# Side-chain recognition between a minibinder and glycine cleavage system H protein

Target, the glycine cleavage system H protein of Cutibacterium: MTEIPDDVLCTSDHLWIRPGNGDRVRVGVTSALLDQFGPVESLSLPDDGEEIVAGDTCGDLEFSSRSWEFVSPFAGEVVSVNQSVDTDLLEADPWGDGWLFDVRLSDPEELNELLDPDEYLASMGE

Starting minibinder, 63 residues: PSLRETIRDIRVLTMFYMIIIRKLLNRYIAGKVSREETIRRLRRLIEALIEDIIDIIRKYLNQ

Backbone model:
Amino acid sequence: MTEIPDDVLCTSDHLWIRPGNGDRVRVGVTSALLDQFGPVESLSLPDDGEEIVAGDTCGDLEFSSRSWEFVSPFAGEVVSVNQSVDTDLLEADPWGDGWLFDVRLSDPEELNELLDPDEYLASMGE
Amino acid sequence: PSLRETIRDIRVLTMFYMIIIRKLLNRYIAGKVSREETIRRLRRLIEALIEDIIDIIRKYLNQ
């Protein structure tokens, strides 16, 4: 049974968000997404310095049966991309070393709209 | 990092943890989390916040 960390916020689109340095947050994908669609064949991440807008696609994963686009829950600037992440690392440690990118938030108050782990689990049981 | 940047970093970090704590307390009030489990989760969150704050301050002091 995969445990969800208690120090993250999540989106219903299976992203997790964790505090980073300063006004930055770290973004990754939940293990539930990977459990649902199977092995990841490739991933596409935003570029360092890229502006992201809430509601826009900011990257994707390719699974054997489909693609999954990351929809950004907030506005900001990508300030770091995980240079070590590949499909193997993502599947091995999605909550930790398999993180994807860091964002400098334009408005940290947007975090209030995210889900805690219990809310995230409930959203999947709908 | 400047003192202003250090204080801003602590403010944003604290906001993040306060969101999680507020949601946890609301679940306790709604009867969805027991008192004992609420205290256990709160302790872990506060300890994590303290360690992160100390790390931010240590970086400022060691520059």
């Amino acid at each position: 049974m995969t445990e969800i960390p208690d120090d993250v916020l999540c989106t219903s689109d299976h992203l997790w968000i964790r505090p980073g340095n300063g006004d930055r947050v770290r973004v990754g994908v939940t293990s539930a997404l990977l459990d649902q669609f199977g092995p990841v064949e490739s991933l596409s991440l935003p570029d360092d310095g890229e502006e992201i807008v809430a509601g826009d696609t900011c990257g994707d994963l390719e699974f054997s049966s489909r693609s999954w686009e990351f929809v950004s829950p907030f506005a900001g600037e990508v300030v770091s991309v995980n240079q070590s992440v590949d499909t193997d690392l993502l599947e091995a440690d999605p909550w930790g070393d398999g993180w994807l990118f860091d964002v400098r938030l334009s408005d940290p108050e947007e975090l209030n709209e995210l889900l805690d782990p219990d809310e995230y689990l409930a959203s999947m049981g709908e | 990092p400047s003192l202003r940047e250090t204080i801003r970093d602590i403010r944003v970090l604290t906001m993040f943890y306060m969101i999680i704590i507020r949601k946890l307390l609301n679940r306790y009030i709604a009867g969805k989390v027991s008192r004992e489990e609420t205290i256990r989760r709160l302790r872990r969150l506060i300890e994590a916040l303290i360690e992160d704050i100390i790390d931010i301050i240590r970086k400022y002091l060691n520059q």

The site centred on a nonpolar patch formed by target Leu9, Pro19, Pro108 and Leu111. Around it lay a loop carrying Gly22 and Asp23, the polar Asn112, and an acidic rim that included Asp6, Asp116 and Asp118. The binder's first helix covered the patch, and both of its helices offered basic residues to the rim.

Every structure and binding outcome described here was computed, and none was measured. Each variant was compared with the parent sequence, meaning the best design up to that point.

## 1. L45I

L45I, in the second helix, left predicted affinity about the same. Binder Leu45 had rested against target Asp7, whereas isoleucine only grazed Asp6. A salt bridge appeared elsewhere, between binder Arg8 and target Asp23, but the parent sequence was kept.

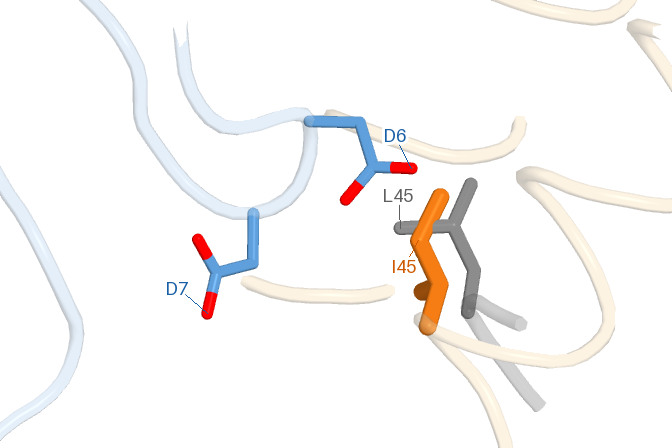
L45I beside target Asp6 and Asp7, with the old side chain gray, the new one orange and target residues blue. In every panel, a dashed line is a polar contact in that particular model; only those that persist from model to model count as bonds in the text.

## 2. I19V, K23Y and R44M

The variant combining I19V, K23Y and R44M underperformed in silico. In the parent sequence, Ile19 touched target Leu9, Leu111 and Asn112, while binder Lys23 and Arg44 paired with target Glu119 and Asp6, respectively. Trimming nonpolar surface and removing positive charges may both have mattered, but the variant could not be placed reliably on the target.

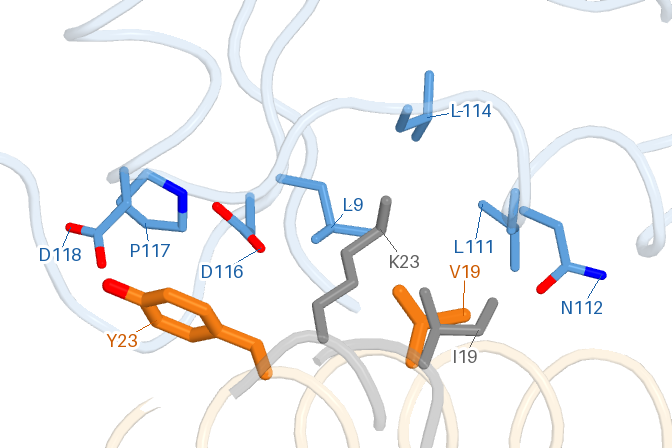
K23Y and I19V near target Leu9, Leu111, Asn112 and Asp116.

## 3. D9N, F16M and K59E

With D9N, F16M and K59E, predicted affinity rose sharply. Binder Asn9 stayed against target Gly22 while shedding a negative charge near Asp23. Binder Met16 kept the phenylalanine's contacts with target Pro19 and Leu111, but exchanged Leu9, Ile17 and Arg18 for Asp23 and Pro108. Binder Glu59 hydrogen-bonded to target Asn21, which lysine had scarcely reached.

Flexible methionine may have fitted the patch better than a rigid ring, though no edit could be credited alone. Despite some lost contacts elsewhere, this variant became the parent sequence.

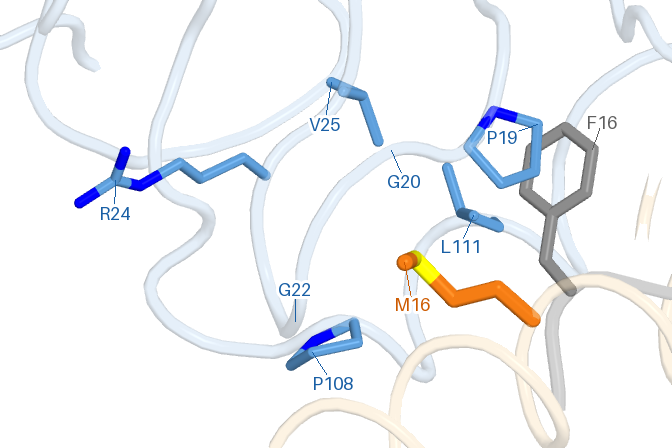
F16M among target Pro19, Gly22, Pro108 and Leu111.

## 4. I19L

I19L was expected to reduce affinity. Binder Ile19 lay against target Leu111 and Asn112, and leucine retained only Asn112. Since the side chains are isomers, the likely cause was shape: moving the branch point appeared to draw nonpolar surface away from the patch.

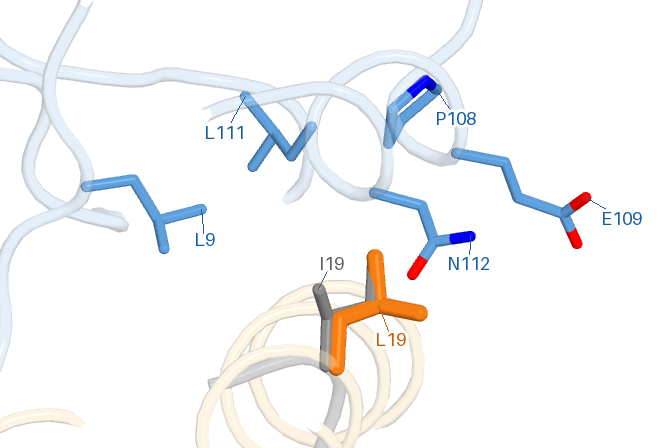
I19L with target Leu9, Pro108, Leu111 and Asn112.

## 5. L13M, M16E and R41A

Together, L13M, M16E and R41A were expected to hurt. Binder Met13 lost the leucine's contact with target Pro19, and binder Ala41 could not replace the arginine's salt bridge to target Asp118. Binder Glu16 still reached target Pro19, Pro108 and Leu111, but nonpolar neighbours offer a carboxylate little in return for the water it loses. Any of these changes could have contributed.

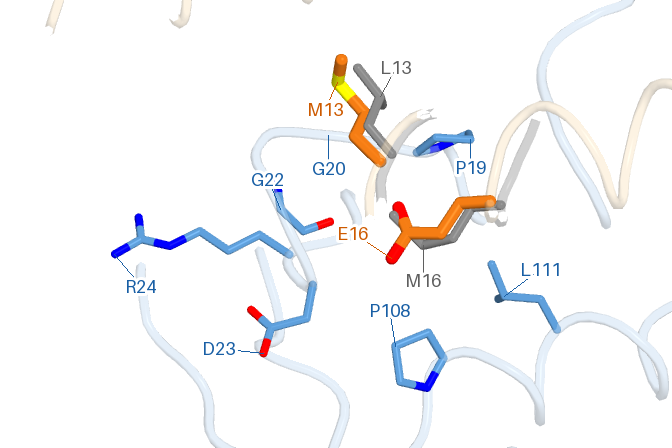
M16E and L13M beside target Pro19, Gly20, Pro108 and Leu111.

## 6. R8H, L13H and I19N

After R8H, L13H and I19N, predicted affinity fell steeply. The edits replaced the arginine paired with target Asp23 and put polar groups where aliphatic side chains had covered target Pro19 and Leu111. A weakened hydrophobic centre was plausible, but no dependable model of the complex emerged to show it.

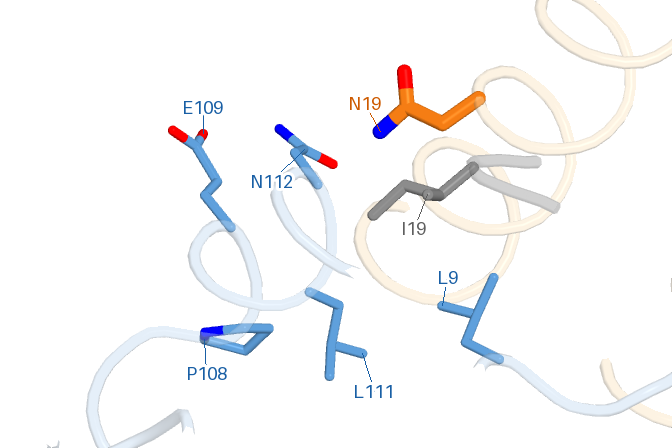
I19N near target Leu9, Leu111 and Asn112.

## 7. M15R, K23Y and I56T

The variant carrying M15R, K23Y and I56T underperformed by a wide margin in silico. Its new contacts looked reasonable: binder Arg15 formed a salt bridge with target Glu109, and binder Tyr23 and Thr56 both hydrogen-bonded to the target backbone. However, position 23 lost its charge, and binder Val12 and Leu13 lost packing along the target's Pro19 to Gly22 stretch. The added polar bonds apparently did not compensate.

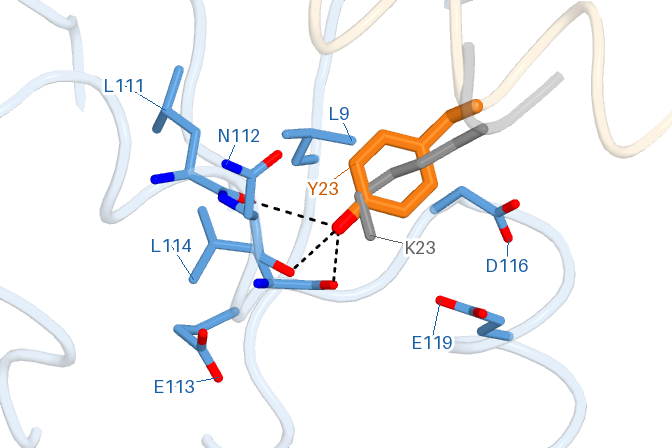
K23Y with target Leu111, Asn112, Leu114 and Asp116.

## 8. R22A

R22A alone lowered predicted affinity. Binder Arg22 had hydrogen-bonded to target Asn112, whereas alanine made no lasting contact. That bond probably contributed, perhaps along with the general attraction of arginine to an acidic target.

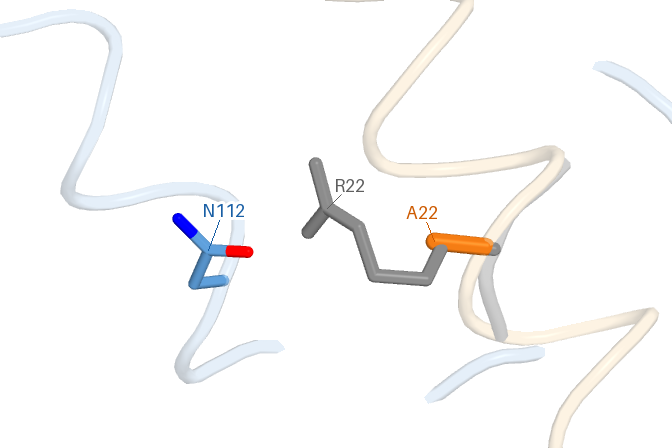
R22A opposite target Asn112.

## 9. K23T

K23T was expected to reduce affinity greatly. Binder Lys23 had lain along target Leu9, Asn112 and Asp116, donating hydrogen bonds to the backbone of Asn112 and Leu114. Threonine kept only the Asp116 contact. This single edit suggested that the site favored a long side chain able to deliver a positive charge to backbone carbonyls.

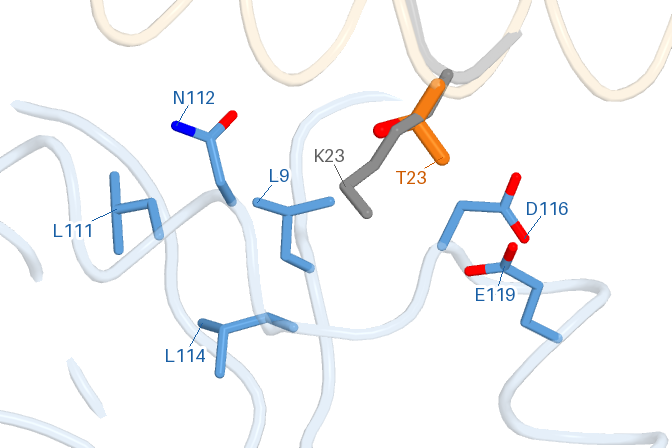
K23T near target Leu9, Asn112, Leu114 and Asp116.

## 10. L13Y, I20W and A48R

L13Y, I20W and A48R brought a large fall in predicted affinity. All three enlarged a side chain. Binder Trp20 gave up the isoleucine's contact with target Asp7 and spread onto Ile17, Arg18 and Leu111. Binder position 13 moved from target Pro19 and Gly20 to Gly22 and Asp23, while binder Arg48 reached the backbone of target Gly20. The pattern suggested that added bulk had forced a poorer seating.

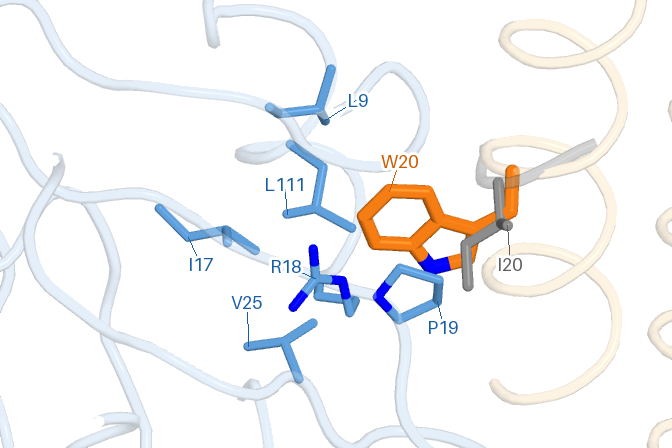
I20W with target Leu9, Ile17, Arg18, Pro19 and Leu111, the old binder superimposed on the new pose.

## 11. M16S, R27K and R41N

The combination of M16S, R27K and R41N was expected to hurt severely. Binder Met16 had covered the central patch, and binder Arg27 and Arg41 had both paired with target Asp118. Serine offers little nonpolar surface and asparagine no charge, so both regions may have suffered. The variant's placement was too uncertain to assign new contacts.

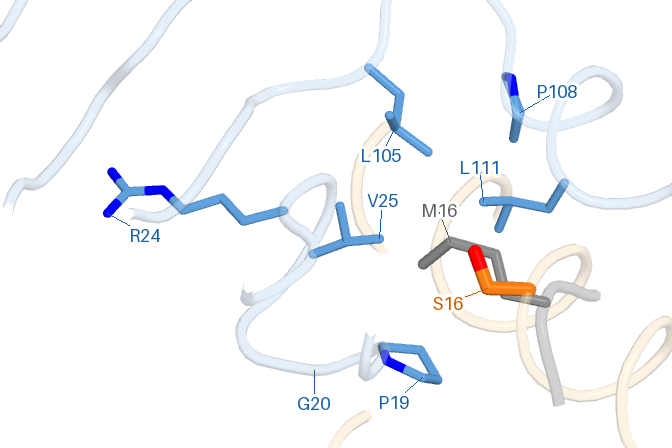
M16S among target Pro19, Val25, Pro108 and Leu111.

## 12. I19W

With I19W, predicted affinity dropped sharply. Tryptophan kept the isoleucine's partners, target Leu111 and Asn112, and added Pro108 and Glu109. Yet binder Met15 lost those same added residues, and binder Met16 also parted from target Pro108. The indole seemed to gain its contacts by displacing its neighbours.

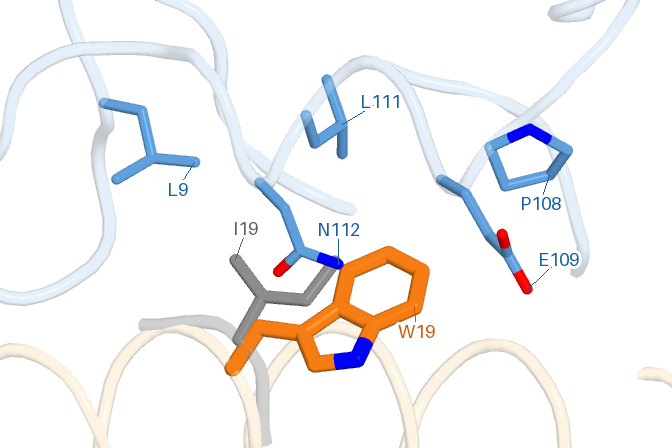
I19W beside target Pro108, Glu109, Leu111 and Asn112.

## 13. I19M

The I19M variant underperformed in silico. Methionine preserved contact with target Leu111 and Asn112 and extended to Glu109, which binder Met15 then no longer touched. Taken with leucine and tryptophan, this implied that the compact, β-branched shape of isoleucine mattered more than reach.

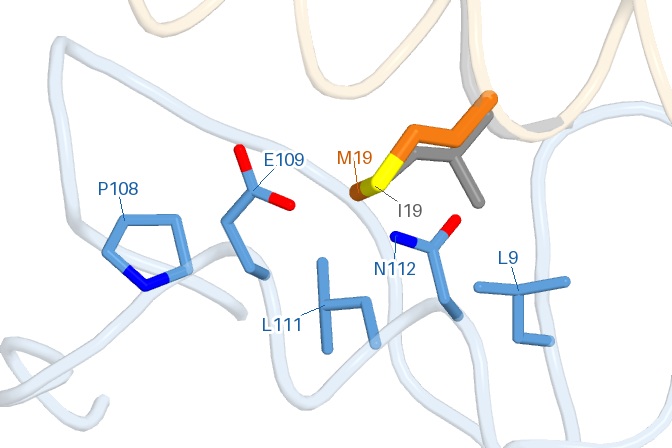
I19M with target Glu109, Leu111 and Asn112.

## 14. V12N, M15Y and E59Q

V12N, M15Y and E59Q were jointly expected to reduce affinity. Binder Tyr15 added a hydrogen bond to target Glu109, and binder Gln59 maintained the one to target Asn21. Binder Asn12, however, lost the valine's packing against target Asp23 and Pro108, and binder Met16 also left Pro108. Poorer coverage of that proline may have outweighed the new bond.

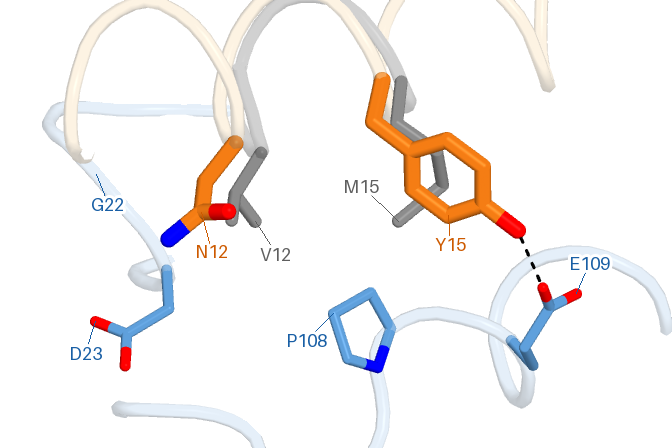
M15Y and V12N near target Gly22, Asp23, Pro108 and Glu109.

## 15. L45I

Made on the parent sequence from variant 3, L45I was expected to enhance affinity and was carried forward. Leucine had touched target Asp6 and Asp7. Isoleucine kept Asp6, while binder Ala48 settled against target Asp7 and binder Asn9 gained a backbone-to-backbone hydrogen bond with target Gly22. A small shift in seating may explain the gain. The same edit had been neutral in variant 1, so its value appeared to depend on the surrounding sequence.

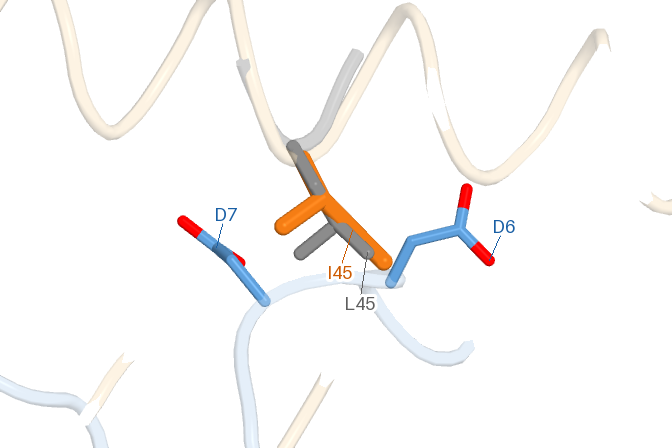
L45I next to target Asp6 and Asp7.

## 16. N9D, K23Q and R44K

When N9D, K23Q and R44K were introduced, predicted affinity fell greatly. Binder Asp9 lost the backbone bond to target Gly22. Binder Gln23 still bonded to target Leu114 but no longer engaged Leu9 or Asn112. Binder Lys44 touched target Asp6 without the arginine's salt bridge. Each seemingly conservative edit thus gave up a polar interaction, although their shares of the loss could not be separated.

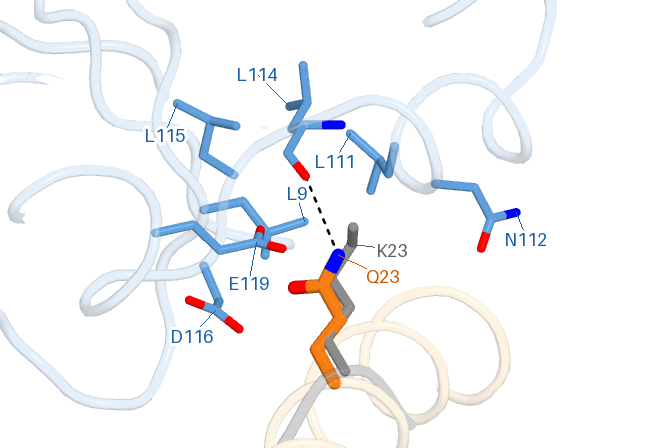
K23Q with target Leu9, Asn112, Leu114 and Asp116.

## The resulting design

Variant 15, carrying D9N, F16M, L45I and K59E, was the best overall. It far outperformed the starting design in silico, and its interface was predicted with confidence.

Final sequence: PSLRETIRNIRVLTMMYMIIIRKLLNRYIAGKVSREETIRRLRRIIEALIEDIIDIIREYLNQ

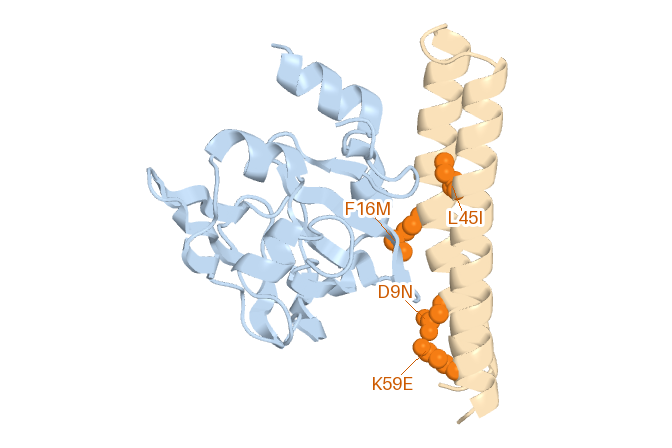
The final complex, with the target pale blue, the binder pale orange and side chains that differ from the start as orange spheres.

## What the target wants from a binder

At the centre, the predictions favored medium-sized nonpolar side chains. Binder Val12, Leu13, Met15, Met16, Ile19 and Ile20 together covered target Leu9, Pro19, Pro108 and Leu111. The evidence was cleanest at position 19, where isoleucine outperformed leucine, methionine and especially tryptophan. The other central positions were changed only in combination.

At the rim, the predictions favored long basic side chains. Single edits supported binder Lys23, bonded to the backbone of target Asn112 and Leu114, and binder Arg22, bonded to target Asn112. Binder Arg27 and Arg41 paired with target Asp118, and binder Arg44 with target Asp6. Binder Asn9, Met16 and Glu59 were favored as a set, and Ile45 in their company.

The predictions argued against polar or bulky aromatic replacements over the central patch, and against shortening or neutralising the basic residues at the rim. An edit's new contacts were a poor guide to predicted affinity when neighbouring residues lost theirs.